Researcher: The target's N-terminal methionine lies against both chains of this antibody Fv. The target is a DUF7508 domain-containing protein from Halobacteria.

Target sequence: MPLQKPWRDLDRSAVASAPDRPGVYELGDGSGTVLAVDHGVLRDELKTALAYGDGDRVRWTEAHTLEQARELAADHRERLE

Starting Fv: VH: QVQLVESGGGVVQPGRSLRLSCAASGFTFSKDDMHWVRQAPGKGLEWVAVILGSGRITYSVDSVKGRFTISRDNSKNTLFLQMNSLRAEDTAVYYCAKYSYDNEGVNGMDVWGQGTTVTVSS VL: QSVLTQPPSVSAAPGQKVTISCSGSSSNIGEYIVSWYQQLPGTAPKLLIYDDNKRSSGIPDRFSGSKSGTSTTLGITGLQTGDEADYYCGTGENPPTPMVFGGGTKLTVL

Backbone model:
Amino acid sequence: MPLQKPWRDLDRSAVASAPDRPGVYELGDGSGTVLAVDHGVLRDELKTALAYGDGDRVRWTEAHTLEQARELAADHRERLE
Amino acid sequence: QVQLVESGGGVVQPGRSLRLSCAASGFTFSKDDMHWVRQAPGKGLEWVAVILGSGRITYSVDSVKGRFTISRDNSKNTLFLQMNSLRAEDTAVYYCAKYSYDNEGVNGMDVWGQGTTVTVSS
Amino acid sequence: QSVLTQPPSVSAAPGQKVTISCSGSSSNIGEYIVSWYQQLPGTAPKLLIYDDNKRSSGIPDRFSGSKSGTSTTLGITGLQTGDEADYYCGTGENPPTPMVFGGGTKLTVL
Repeated sequence: MPLQKPWRDLDRSAVASAPDRPGVYELGDGSGTVLAVDHGVLRDELKTALAYGDGDRVRWTEAHTLEQARELAADHRERLE
Repeated sequence: QVQLVESGGGVVQPGRSLRLSCAASGFTFSKDDMHWVRQAPGKGLEWVAVILGSGRITYSVDSVKGRFTISRDNSKNTLFLQMNSLRAEDTAVYYCAKYSYDNEGVNGMDVWGQGTTVTVSS
Repeated sequence: QSVLTQPPSVSAAPGQKVTISCSGSSSNIGEYIVSWYQQLPGTAPKLLIYDDNKRSSGIPDRFSGSKSGTSTTLGITGLQTGDEADYYCGTGENPPTPMVFGGGTKLTVL
């Protein structure tokens, strides 16, 4: 289950920790409410989220492929609505 | 109220099949991941399989891969476990459990059924 | 054999405090959210603790969870005879593995 991870602050340290690998990520507010779910190459996505996103917190999990990441993100996003 | 009710357990010989069902009520079934967890007599909990909310994505423990298939029918609020090529070591109480995955903040198996018993013996 | 190690049993008298440990690795407890489950004799498991240290609805505050590194601990204060049960830790594992349980700990209240 790709999102069974603790929240961490969305900052430069989180971006540096993110792998250069496919995965799913969530952006959240300070209360733990999920604001967004998406997929991609995790370091690139977190760089973009730090620069332009609306979240205070982030968590992510790796996937084996971008296609798997896309499917997991879509499944998760469907359940948030 | 939120409820899960398992059915389909029984006594069967090795190599036979059973299909378990779990009827869900009181929550939005399609939002939650659904799990099967088993417990052999006198033993601890063993996770068996999960199916994600959409029904397209599944995982299972290695010992049941190729033999067990988890599925769900979101229109009928029902979870299934098709168990083929049953072995003596599959003997257990089988629980269905829901895992809440949403903005309301409970990340865990928060509702369990009472279980259905599968006995595989000659 | 669970990759999460719990003591097989613990015991204490009514009113006392007990802790139940759960030891794992960087690929499970060290990376994933921990939950704790209570199984009273003859019943289904019940969620006690989620997100490492949050109590499930209706769980009294004498139950607590904590996590440090690759280990997690369930604490129970003010023990009551009704706390006699089996207790399980649960978490995810790398590569992404949805759930693994500890072997369980039998609590006896003497």

Modeller: Binder residues carry H: or L: for heavy or light chain, target residues have no prefix, and numbering is sequential along each chain. Every gain, loss and tie here, like every structure, is a computed estimate rather than a measurement.

Researcher: What does H:Y99→F + L:D52→N do?

Modeller: H:Y99 rests against M1 and Q4, while L:D52 grazes P6. The pair underperforms the start in silico. No reliable pose emerges, so the cause is unclear.

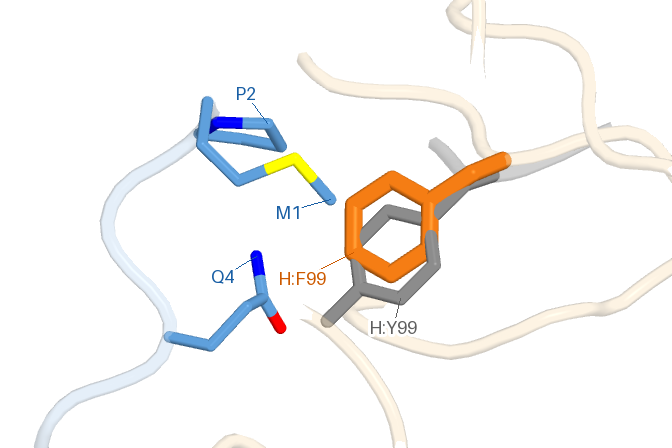
H:Y99→F near M1, P2 and Q4, with the old side chain gray, the new one orange and target residues blue. Throughout, dashed lines are the polar contacts of just the one model drawn; only those that persist from model to model count as bonds in the text.

Researcher: And H:I57→P + H:Y101→I?

Modeller: H:I57 contacts E71 and L72; H:Y101 hydrogen-bonds to E26 and H76 and leans on R79. Predicted binding is far weaker, with no dependable pose. Proline may distort the backbone, and isoleucine cannot supply tyrosine's hydrogen bonds.

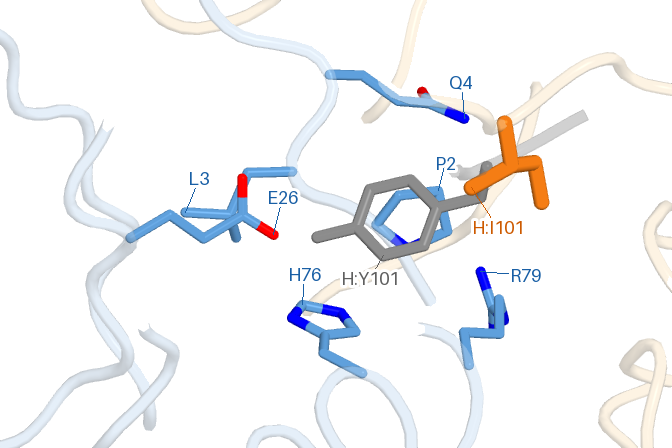
H:Y101→I near E26, H76 and R79.

Researcher: What about H:L52→Y alone?

Modeller: The leucine lies against helical D75. The modelled interface deteriorates sharply. The binder cannot be placed confidently, though crowding by the ring is plausible.

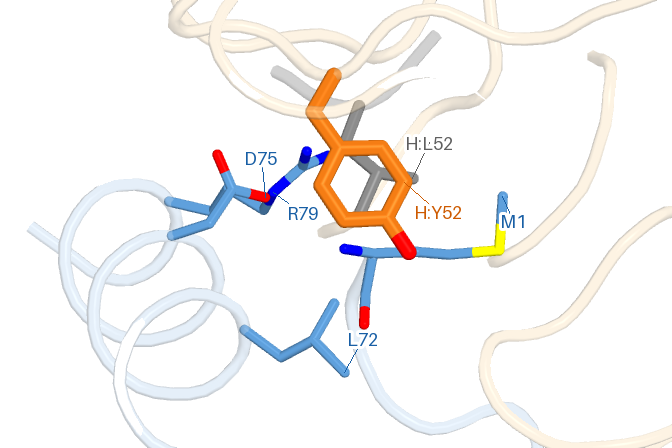
H:L52→Y near M1, L72 and D75.

Researcher: How does L:P96→D fare?

Modeller: The proline only brushes T61 and E62. This variant is predicted to bind far more tightly and replaces the start as the incumbent. Aspartate hydrogen-bonds to H64, probably giving the loop an anchor that proline cannot.

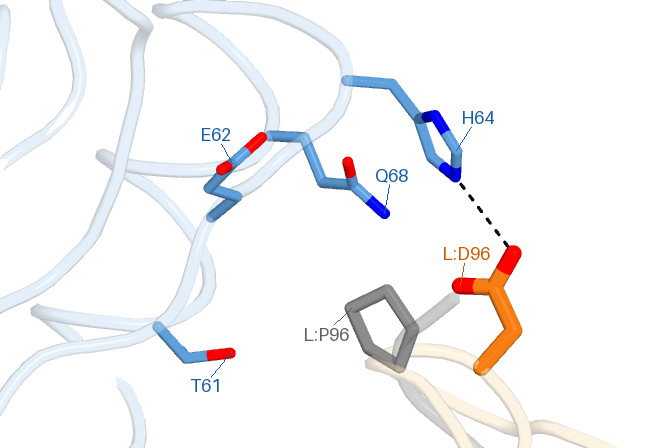
L:P96→D near T61, E62 and H64.

Researcher: On that background, H:S30→Q + L:I33→L?

Modeller: H:S30 has no stable contact; L:I33 lies along Q4, K5 and P6, bonding backbone to backbone with Q4. The round is a computed tie, so neither substitution stays. Glutamine skims R79 and leucine preserves isoleucine's contacts, which may explain the tie, although some heavy-chain contacts disappear.

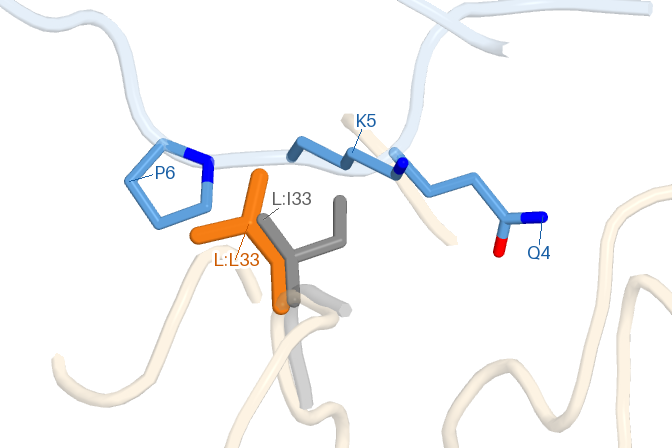
L:I33→L beside Q4, K5 and P6.

Researcher: What of H:I57→F + L:E31→D?

Modeller: H:I57 touches E71 and L72, and L:E31 lies against K5 in a salt bridge. Predicted binding is essentially unchanged, and the incumbent stands. Aspartate keeps the bridge; phenylalanine reaches D75, perhaps offsetting the D75 contacts that H:L52 and H:S54 lose.

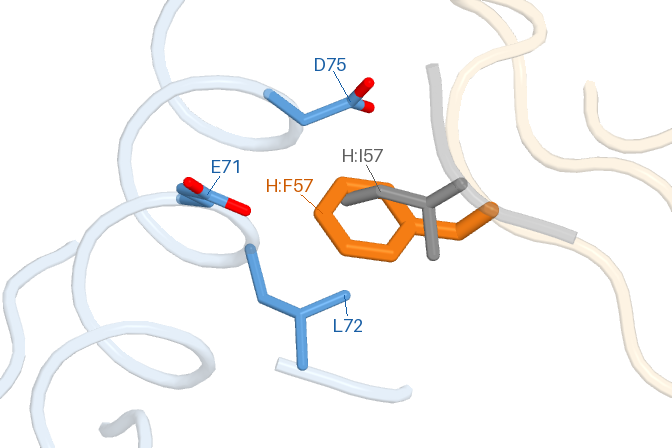
H:I57→F beside E71, L72 and D75.

Researcher: And H:D102→L + L:I33→F?

Modeller: H:D102 has no regular partner, while L:I33 lines Q4 through P6. The pair outperforms in silico and becomes the incumbent. Leucine meets H76 and phenylalanine retains isoleucine's contacts, though two hydrogen bonds vanish elsewhere. Added nonpolar contact or the removed charge could help, but neither substitution is isolated.

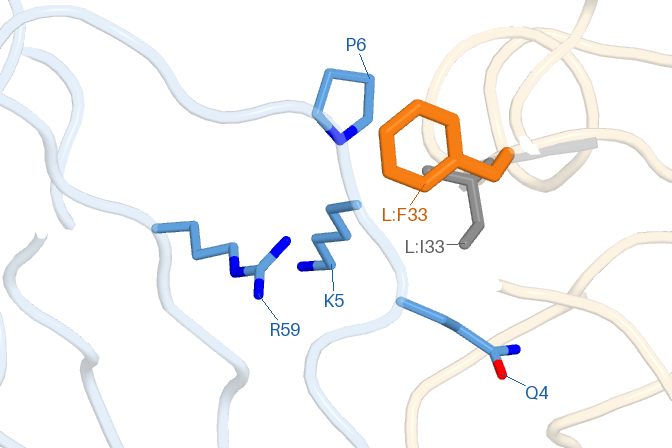
L:I33→F near Q4, K5, P6 and R59.

Researcher: What happens with H:L52→Y + H:L102→T?

Modeller: These leucines contact D75 and H76, respectively. The modelled interface deteriorates. Tyrosine touches M1, L72 and D75, but threonine leaves H76 and L:P98 loses M1. The earlier result for tyrosine alone makes it the likelier culprit.

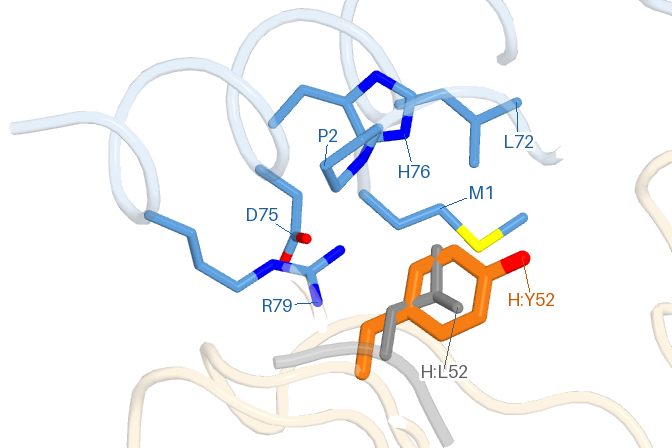
H:L52→Y near M1, P2, L72 and D75.

Researcher: And H:L52→H + H:S54→R?

Modeller: Both original residues touch D75, with serine hydrogen-bonding through backbone and side chain. The variant is predicted to bind much more weakly. Histidine bonds to D75 and R79, and arginine pairs with E78, but these gains apparently cannot replace the compact fit around D75.

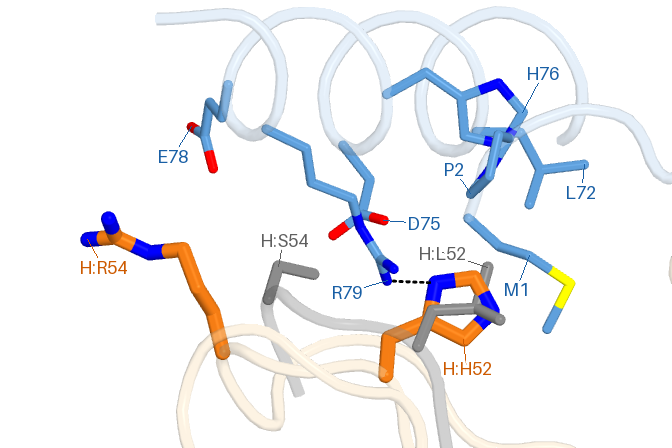
H:L52→H + H:S54→R near D75, E78 and R79.

Researcher: How about H:S30→Y + L:Y32→S?

Modeller: H:S30 now grazes R79, and L:Y32 covers Q4 and K5. This pair underperforms in silico. Both replacements make only glancing contact, so losing the light-chain ring probably outweighs hydrogen bonds gained elsewhere.

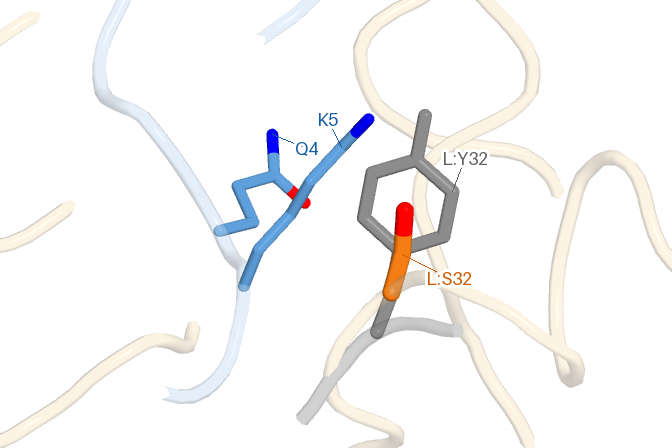
L:Y32→S beside Q4 and K5.

Researcher: What does H:L52→V do?

Modeller: Leucine sits against D75, and replacing it weakens predicted binding. Valine touches M1 and D75, but H:S54 loses its backbone bond to D75. The shorter, beta-branched side chain may shift the loop.

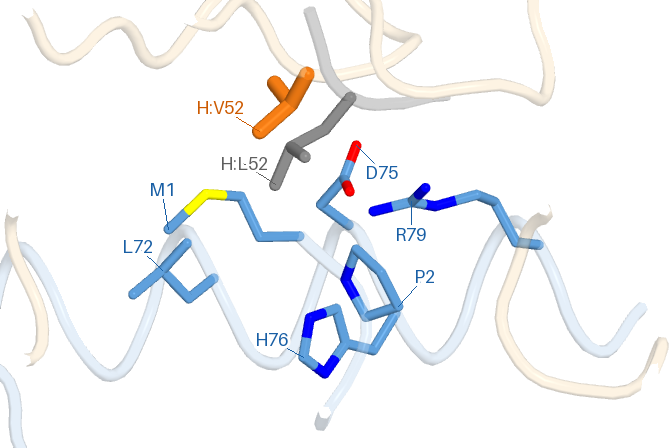
H:L52→V near M1 and D75.

Researcher: And H:S30→D?

Modeller: Serine only skims R79. The variant is level with the incumbent in silico and is not retained. Aspartate finds no lasting partner, suggesting a peripheral position.

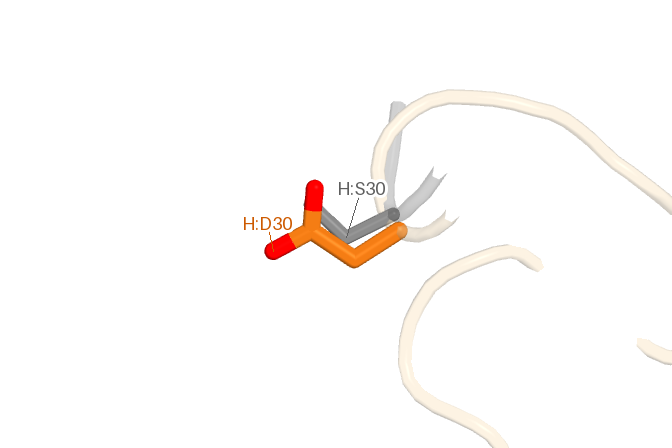
H:S30→D, with no target residue close enough to draw.

Researcher: What about L:P95→W + L:D96→H?

Modeller: L:P95 shares a backbone hydrogen bond with M1, and L:D96 bonds to H64. The modelled interface deteriorates. Tryptophan spreads over E62, A63, H64 and Q68, but histidine makes no stable contact. Losing the aspartate anchor is the likely cost.

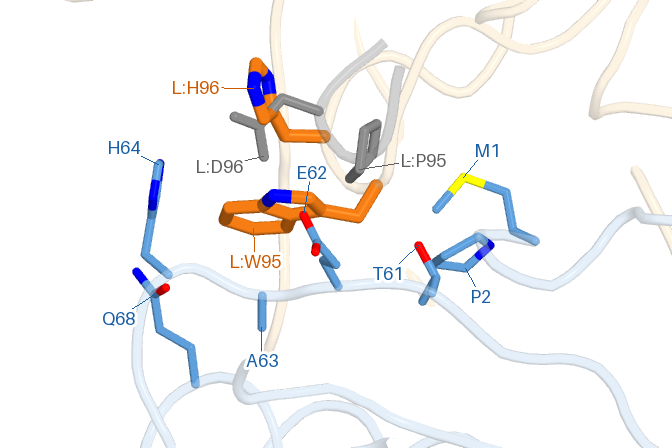
L:P95→W + L:D96→H near E62, A63, H64 and Q68.

Researcher: And H:L102→G + L:P95→F?

Modeller: Leucine contacts H76, and proline has that backbone bond to M1. The modelled interface improves, making this the incumbent. Glycine gives up H76, while phenylalanine covers E62, A63 and H64, and heavy-chain contacts form with P2 and R79. Aromatic packing, a more flexible heavy-chain loop or both may contribute.

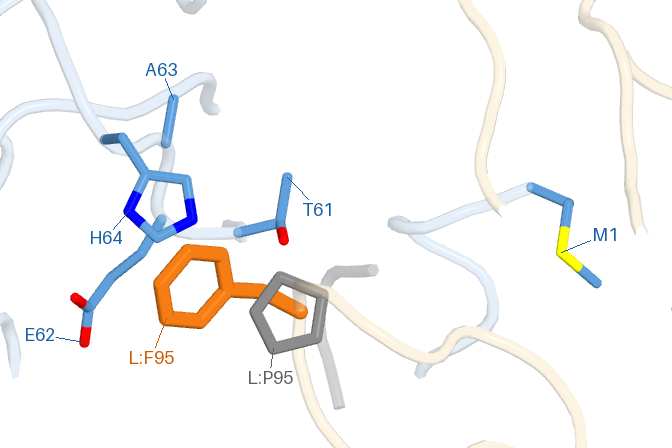
L:P95→F beside E62, A63 and H64.

Researcher: How does H:G53→R + H:Y101→H compare?

Modeller: Glycine brushes D75 and R79; tyrosine bonds to E26 and rests on H76, R79 and L80. The pair is predicted to bind more weakly. Histidine trades those partners for M1. Arginine bonds to the E78 backbone but approaches positively charged R79, and neighboring D75 contacts disappear. Either substitution could be responsible.

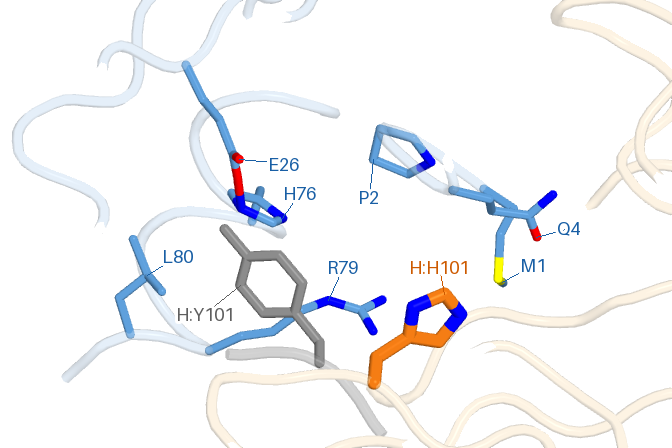
H:Y101→H near M1, E26, H76, R79 and L80.

Researcher: And H:N103→S + L:F95→P?

Modeller: Asparagine touches T33 and V34, bonding to the V34 backbone; phenylalanine spans E62 through H64. The variant underperforms in silico. Serine merely grazes G32 and proline keeps only E62, so both smaller residues probably lack reach.

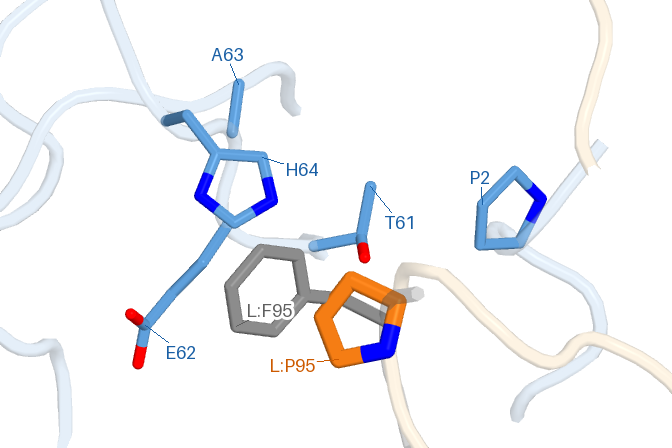
L:F95→P beside E62, A63 and H64.

Researcher: Which design ranks highest overall?

Modeller: The incumbent carrying H:D102→G + L:I33→F + L:P95→F + L:P96→D. Its interface is confidently modelled, and it is predicted to bind far more tightly than the start.

Its sequence: VH: QVQLVESGGGVVQPGRSLRLSCAASGFTFSKDDMHWVRQAPGKGLEWVAVILGSGRITYSVDSVKGRFTISRDNSKNTLFLQMNSLRAEDTAVYYCAKYSYGNEGVNGMDVWGQGTTVTVSS VL: QSVLTQPPSVSAAPGQKVTISCSGSSSNIGEYFVSWYQQLPGTAPKLLIYDDNKRSSGIPDRFSGSKSGTSTTLGITGLQTGDEADYYCGTGENFDTPMVFGGGTKLTVL

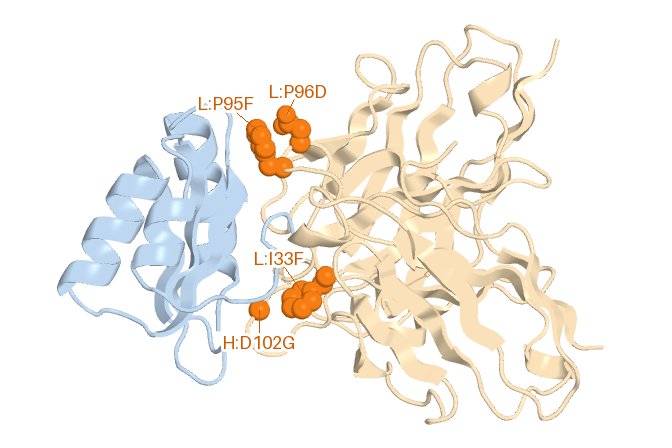
The final complex, with the target pale blue, the binder pale orange and side chains differing from the start as orange spheres.

Researcher: So what does this target want from a binder?

Modeller: The predictions most clearly favor aspartate at L:96, hydrogen-bonding to H64. They also favor leucine at H:52 against D75, over both tyrosine and valine.

Paired substitutions give less direct support for phenylalanine at L:95 over E62 through H64, and for aromatics along the target's N-terminus at H:99, L:32 and L:33. The same caution applies to three hydrogen-bonding residues: H:S54 facing D75, H:Y101 reaching E26 and H:N103 meeting the V34 backbone. H:30 appears tolerant, and H:102 need not touch the target.

The predictions argue against crowding H:52 through H:54 with bulky or positive side chains, putting proline at H:57, or trading established hydrogen bonds for extra contact.